The target is a methylated-DNA–protein-cysteine methyltransferase from Pseudomonadota, a repair enzyme that moves alkyl groups from damaged guanine onto one of its own cysteines. The site is a mostly helical surface with adjoining loops, where an exposed proline and phenylalanine lie among polar and positively charged side chains.

Target sequence: MTSYQLAKNLPTVTLVAHQGCLIALDWHTQKTHDLLAKLKVKVAVMNSVALSHSIDADAKVLVETITQLKEYQVGQRQVFDMPIAIATGTPFQQKVWQALRQIPYGQTISYAQLAKQVDSPKGFRAVAQANGRNPLSLIIPCHRVIASDGKLGGYTGGVEIKQTLLDIEQASYQR

Starting binder, a 79-residue miniprotein: MTEEEIREVAEEFLERHRAERAAGAPPSDFEYKPEGSDDPDDAIYGLADPAEGTLNLAYAGPDYDLHVEDDEVVVEEWQ

Computed backbone of the complex, before any changes:
């Protein structure tokens, strides 16, 4: 487990790798701890020095993830390809997250459009909840879902994070 | 909604799904809301595909996750 700061105006992200895969990328450290407790997973907390000296497969995934995040924040990476595992979520939540992964970099869809894509046009509130339970922020691009009027809606950790991510991607949205 | 209320409603949907599978019913989506509640979090949504044998349930509120696993309702406290 390690932390990374994507931008000075944003909180750090908490990163967790387990069994050779990234399993968490989250703006909220307590949500990450609750995930690990639920999964009964114990991980070492590693700083940048410890990561650079480790031959452990999970440490290598964390280093690769940080490398890709550095490229993303400067607009040089549009697609993430580090190994991931979705270790949580109900079947409905996982269906929503899979649909989210299809939204291209720099594009947005509405909550209503996402609900239709998962065959639940009546369930846009449950879709929004699934969006907020996303264990792999950025990788599963929940920030690319906005209100049908073009306004941002909500985001875990605050709307400022969502704005910053969409601005990095040069996506269109309205205040 | 309480955990027990969520479980009770989800069990009814699971029973309906079993009957729909036996009858060869078409796919459907549905919503449950308690009578007299104006809380948007008090909702359960479902996606049923009797031909595939799948029932995907979701609770709208923040405190619980809801799903079906091995033909049983599972309600888990979030965090």
């Amino acid at each position: 487990m390690t932390s990374y700061q994507l931008a000075k105006n944003l909180p750090t992200v908490t990163l967790v790798a387990h069994q050779g895969c990234l399993i968490a990328l989250d703006w909220h450290t307590q949500k990450t701890h609750d995930l690990l407790a639920k999964l009964k997973v114990k991980v070492a907390v590693m700083n940048s020095v410890a990561l650079s000296h480790s031959i452990d497969a999970d440490a290598k995934v964390l280093v690769e993830t940080i490398t890709q995040l550095k490229e993303y924040q400067v607009g040089q990476r549009q697609v993430f390809d580090m190994p991931i595992a979705i270790a949580t979520g109900t079947p409905f939540q996982q269906k929503v997250w899979q649909a989210l992964r299809q939204i291209p970099y720099g594009q947005t869809i509405s909550y209503a459009q996402l609900a239709k894509q998962v065959d639940s046009p009546k369930g846009f509130r449950a879709v929004a909840q699934a969006n907020g339970r996303n264990p792999l922020s950025l990788i599963i691009p929940c920030h690319r879902v906005i209100a049908s009027d073009g306004k941002l809606g909500g985001y875990t950790g605050g709307v400022e994070i969502k704005q910053t991510l969409l601005d990095i991607e040069q996506a269109s949205y309205q205040r | 909604m309480t955990e027990e209320e969520i479980r009770e409603v989800a069990e009814e949907f699971l029973e309906r799904h079993r009957a729909e599978r036996a009858a060869g019913a078409p796919p459907s989506d549905f919503e449950y809301k308690p009578e007299g509640s104006d809380d948007p979090d008090d909702a359960i949504y479902g996606l049923a595909d009797p031909a595939e044998g799948t029932l995907n349930l979701a609770y709208a509120g923040p405190d619980y996750d809801l799903h079906v696993e091995d033909d049983e309702v599972v309600v888990e406290e979030w965090q």

Every structure and binding effect described here is a computational prediction, with no experimental measurement behind it.

The starting binder meets the target with its strands and their loops. Its Leu47 and Ala58 rest against target Phe92, its Tyr45 lies along Lys122, Gly123, Arg125 and Ala126, and its Asp65 and His67 lie beside Thr90. The binder backbone around Tyr59 to Pro62 forms hydrogen bonds with target Gln129 and Arg133. Each variant is built on, and compared with, the best design so far, called the template.

D49S/N56Y changes the binder's second and third strands. Asp49 has no lasting contact with the target, and Asn56 only grazes target Pro91, Phe92 and Lys95. The predicted call is better, and this variant becomes the template. Ser49 also makes no lasting contact, but Tyr56 packs against all three residues that the asparagine grazed. An aromatic ring suits a patch made of a proline ring, a phenyl ring and the hydrocarbon stem of a lysine. That packing is the likely source of the gain, although the two substitutions are not tested apart.

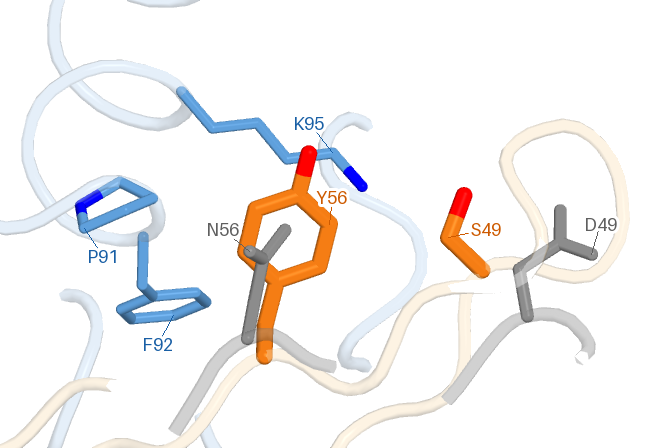
D49S/N56Y is shown with target Pro91, Phe92 and Lys95, with old side chains in gray, new ones in orange and target residues in blue. These views use one predicted model apiece and draw its polar contacts as dashes; the text counts only contacts that most of the models share.

Y56V/L57H alters neighbors in the third strand, where Tyr56 covers that patch and Leu57 brushes target Phe92. Under this pair, predicted affinity drops sharply, and the template stays. The variant has no reliable modelled pose, so its contacts cannot be read. Valine may be too short to replace the ring, and histidine may disturb packing within the binder. Either or both could be responsible.

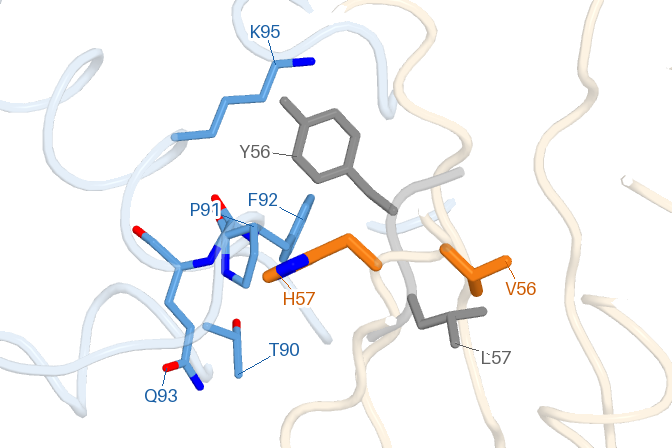
Y56V/L57H is laid onto the template's pose beside target Thr90, Pro91, Phe92, Gln93 and Lys95.

L66I changes a fourth-strand leucine that has only slight contact with target Thr90. One would expect this variant to bind about as tightly as the template, and it is not kept. Ile66 is just as marginal to the interface. Exchanging similar hydrophobic side chains here apparently changes little that the target encounters.

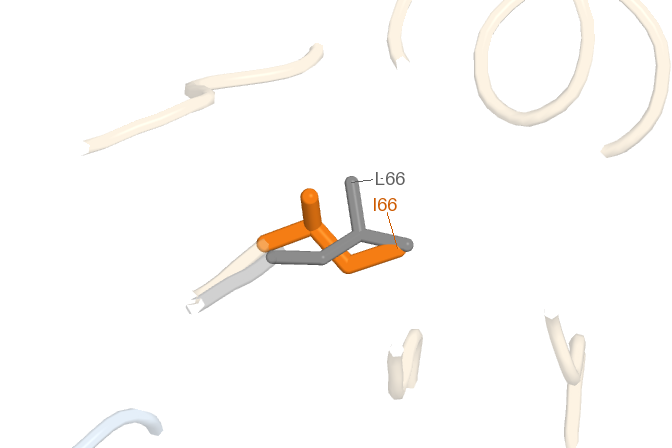
L66I is shown with no target residue near enough to draw.

H17F falls in the binder's first helix, where His17 makes no sustained contact with the target. Against the template, the variant wins on predicted affinity, and Phe17 is carried forward. The phenylalanine does not engage the target either, but binder Tyr45 now packs against target Lys122 and binder Leu47 against Asp119, renewing contacts seen in the starting design. The effect is probably indirect: a more hydrophobic ring may settle the helix against the rest of the binder and help position its strands.

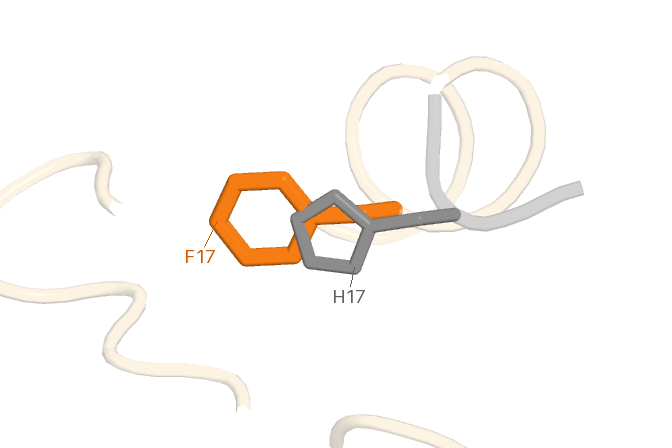
H17F is shown with no target residue in drawing range.

Q79L replaces the binder's last residue, a glutamine that grazes target Asp34. Placed in the template, it shifts predicted binding favorably and is kept. Leu79 packs against Asp34, binder Glu76 gains a salt bridge to target Lys38, and binder Trp78 settles against Lys31, while Tyr45 loses its packing on Lys122. Leucine offers nothing to an aspartate's charge, but it can lie against the carbon-rich parts of a helix surface. This likely helps seat the whole tail of the binder along that helix.

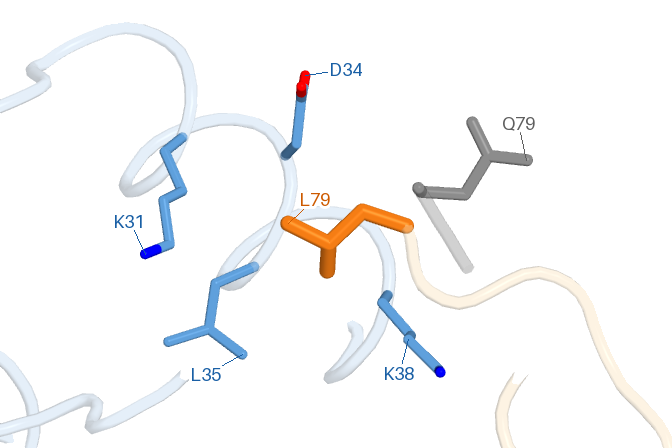
Q79L is shown with target Lys31, Asp34, Leu35 and Lys38.

D63S/D65E changes two binder aspartates. Asp63, in a loop, brushes target Arg133. Asp65, in the fourth strand, packs against Thr90, accepts a hydrogen bond from Gln93 and forms a salt bridge with Arg133. According to the structural model, the pair greatly decreases binding, and it is dropped. Ser63 has no stable contact, while Glu65 keeps the aspartate's partners and adds a salt bridge to Lys38. Elsewhere, binder Glu76 loses its own bridge to Lys38, Trp78 leaves target Lys31, and Ala60 stops packing against Arg125. The longer acid may draw Lys38 away from the tail, or removing Asp63 may unsettle the loop. Whichever applies, a new salt bridge does not guarantee a better interface.

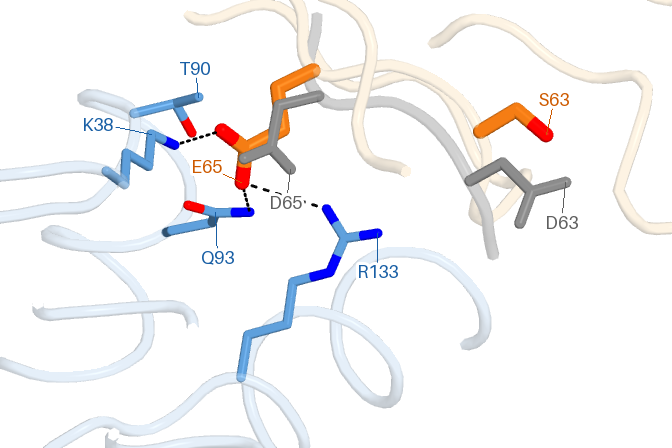
D63S/D65E is shown with target Lys38, Thr90, Gln93 and Arg133.

L79F returns to the terminal position, where leucine rests against target Asp34. The predicted call is worse, so Leu79 stays. Phe79 reaches both Asp34 and Lys38, but binder Trp78 loses its packing on Lys31 and Ala60 loses a backbone hydrogen bond to Gln129. The larger, rigid ring seems to make its contact at the expense of others. Since leucine outperforms both glutamine and phenylalanine, this spot probably prefers a nonpolar side chain of moderate size.

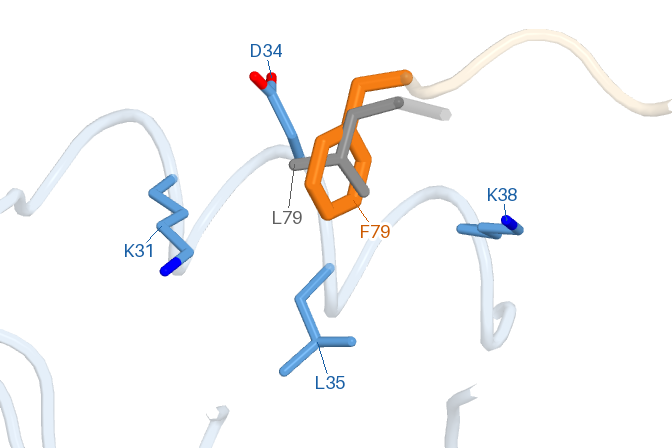
L79F is shown with target Lys31, Asp34, Leu35 and Lys38.

H67Y changes the fourth-strand histidine that lies against target Thr90 and Pro91. With this substitution, computed affinity hardly moves, and the template is unchanged. Tyr67 packs against the same residues, and binder Leu79 picks up contact with Lys38. Histidine presumably already covers the useful surface, leaving little for a larger ring to add.

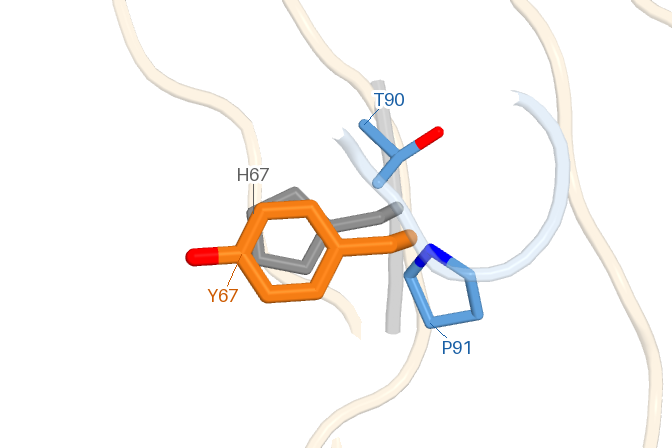
H67Y is shown with target Thr90 and Pro91.

A48Y enlarges a second-strand alanine that has no persistent contact with the target. One would expect this variant to bind more tightly than the template, which it replaces. Tyr48 itself only skims target Asp119. Around it, binder Ser49 gains a hydrogen bond to Lys95, Leu47 packs against Gly123, and the backbone of Pro40 forms a hydrogen bond to Arg125. Tyrosine is well suited to β-strands, and the gain may come from steadying this strand so that its neighbors meet the target more closely.

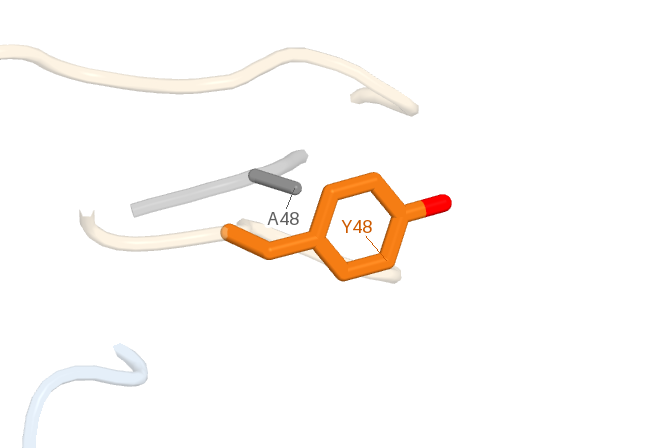
A48Y is shown with no target residue close enough to include.

G61D puts a side chain on the loop glycine whose backbone forms a hydrogen bond with target Gln129. Against the template, the variant loses heavily on predicted affinity and is discarded. No dependable pose emerges for it. An acid might seem attractive with target Arg133 nearby, but glycine permits close approach and backbone angles that other residues adopt poorly. Aspartate likely crowds the target or distorts the loop.

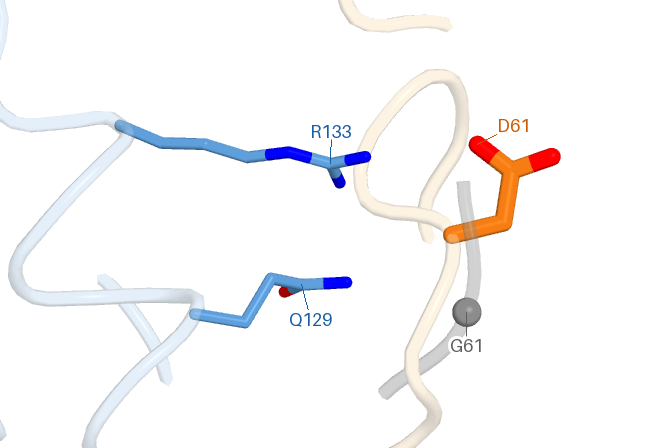
G61D is laid onto the template's pose beside target Gln129 and Arg133.

P40Q/E52Q changes two binder loops. Pro40 packs against target Arg125 and bonds to it through the backbone, while Glu52 forms a salt bridge with Lys95. Introduced into the template, the pair shifts predicted binding unfavorably and is not kept. Gln40 retains the backbone hydrogen bond but loses the packing, and Gln52 reduces the salt bridge to a neutral hydrogen bond. Both contacts are plausibly weakened, and the cost cannot be assigned to one alone.

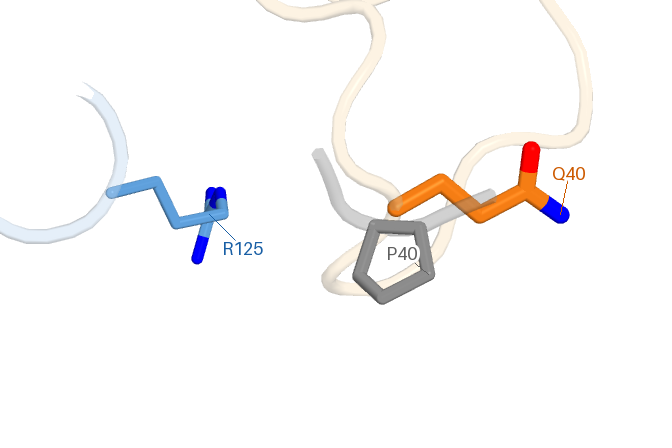
The P40Q substitution is shown with target Arg125.

E52D shortens the glutamate that pairs with target Lys95. According to the structural model, it leaves binding essentially unaffected, and Glu52 remains. Asp52 forms the same salt bridge. The binder loop and the flexible lysine can probably absorb the difference in length while the charges stay paired.

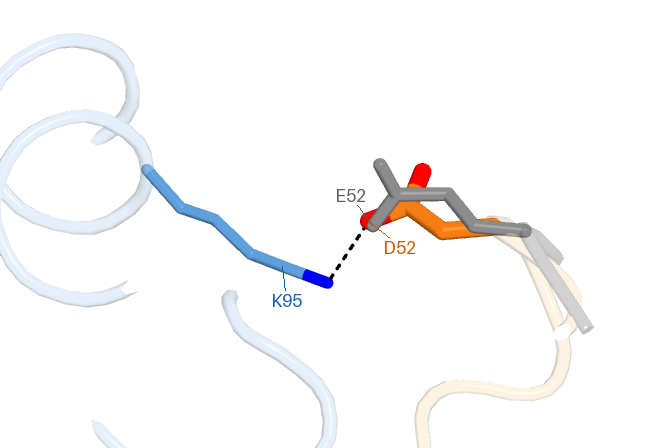
E52D is shown with target Lys95.

E77L changes a fifth-strand glutamate whose backbone forms a hydrogen bond with target Lys38. The predicted call is no real difference, and the template stands. Leu77 keeps that bond, as is reasonable for a contact that does not use the side chain. The backbone bond from binder Pro40 to Arg125 disappears without evident cost.

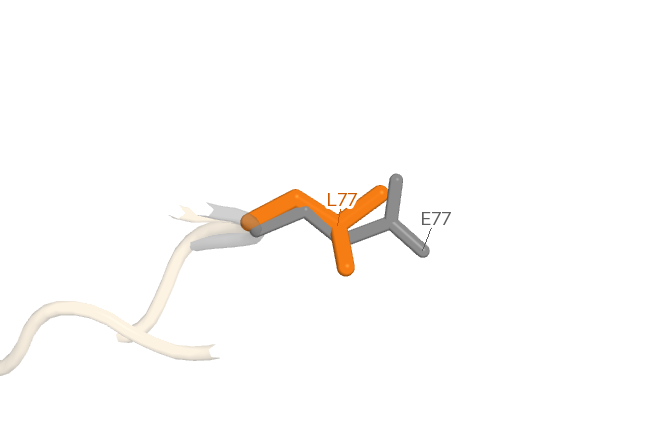
E77L is shown with no target residue near enough to appear.

A51L/L57F enlarges two binder residues: Ala51, in a loop, grazes target Asp119, and Leu57, in the third strand, grazes Phe92. Under this pair, modelled affinity falls steeply, and neither substitution is kept. Leu51 has no steady contact, and Phe57 still only brushes Phe92. Binder Tyr45 loses its packing on Ala126 and Pro40 its backbone bond to Arg125, although binder Lys33 also moves away from the like charge of that arginine. The added bulk may distort the binder without covering more of the target. Both variants that put a ring at position 57 fare much worse, which casts suspicion on that change, but each carries a second substitution.

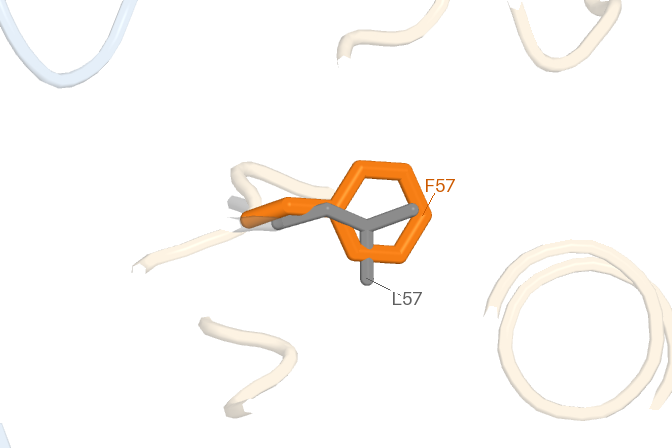
The L57F substitution is shown with no target residue in drawing range.

H67R revisits the histidine beside target Thr90 and Pro91. One would expect this variant to bind roughly as tightly as the template, so His67 stays. Arg67 preserves the packing, presumably through its hydrocarbon stem. Binder Pro40 and Tyr64 lose backbone bonds to Arg125 and Arg133, respectively, and Glu76 loses its bridge to Lys38, yet the outcome barely reflects this. With histidine, tyrosine and arginine all comparable, the position seems to need coverage more than a particular chemistry.

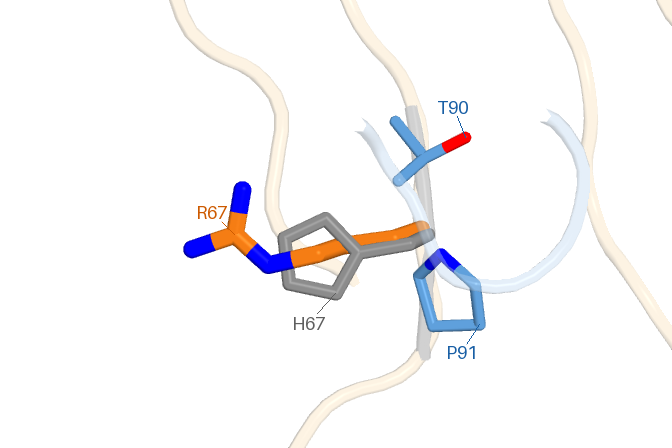
H67R is shown with target Thr90 and Pro91.

E31R reverses the charge of a first-strand glutamate that has no lasting contact with the target. Against the template, the variant ties on predicted affinity and is not adopted. Arg31 makes no lasting contact either. Binder Lys33 moves away from target Arg125, and Pro40 loses its backbone bond to the same residue. Position 31 is probably too peripheral for its charge to matter much.

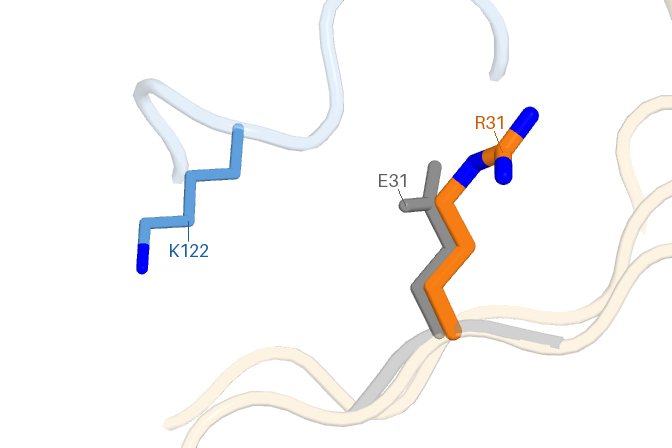
E31R is shown with target Lys122.

The best design overall is the template established by A48Y, carrying H17F/A48Y/D49S/N56Y/Q79L. It is predicted to bind far better than the starting design, and its interface is modelled with confidence.

Final binder sequence: MTEEEIREVAEEFLERFRAERAAGAPPSDFEYKPEGSDDPDDAIYGLYSPAEGTLYLAYAGPDYDLHVEDDEVVVEEWL

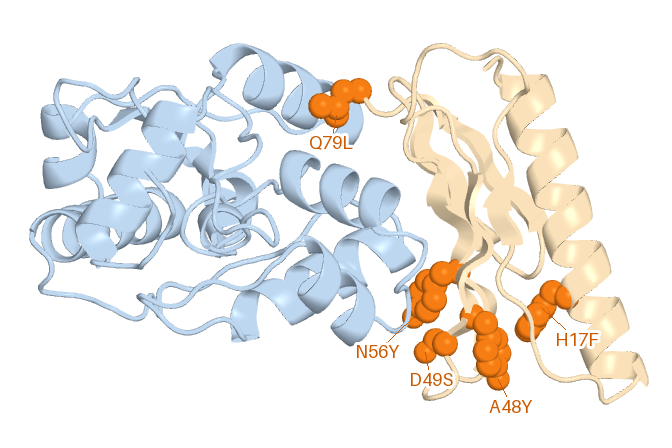
The final complex is shown with the target in pale blue, the binder in pale orange and side chains that differ from the start as orange spheres.

For this target, the predictions favor hydrophobic cover over Pro91, Phe92 and the stem of Lys95, supplied by binder Tyr56 with Leu47 and Ala58 alongside. Around that patch, they favor acids placed against the target's positive charges: Asp65 at Gln93 and Arg133, and either glutamate or aspartate at position 52 for Lys95. Binder Gly61 suits the close backbone approach to Gln129, and Pro40 provides packing against Arg125. At the tail, a medium-sized leucine at position 79 lies against target Asp34 and Leu35, with Trp78 against Lys31. Aromatic residues at binder positions 17 and 48 appear to help indirectly, while positions 31, 66, 67 and 77 tolerate the replacements tried.

The predictions argue against aspartate at position 61 and phenylalanine at 79. On the less certain evidence of paired substitutions, they also discourage shrinking Tyr56, putting a ring at 57, enlarging Ala51, altering Asp63 and Asp65 together, and giving up Pro40 along with the charge at 52.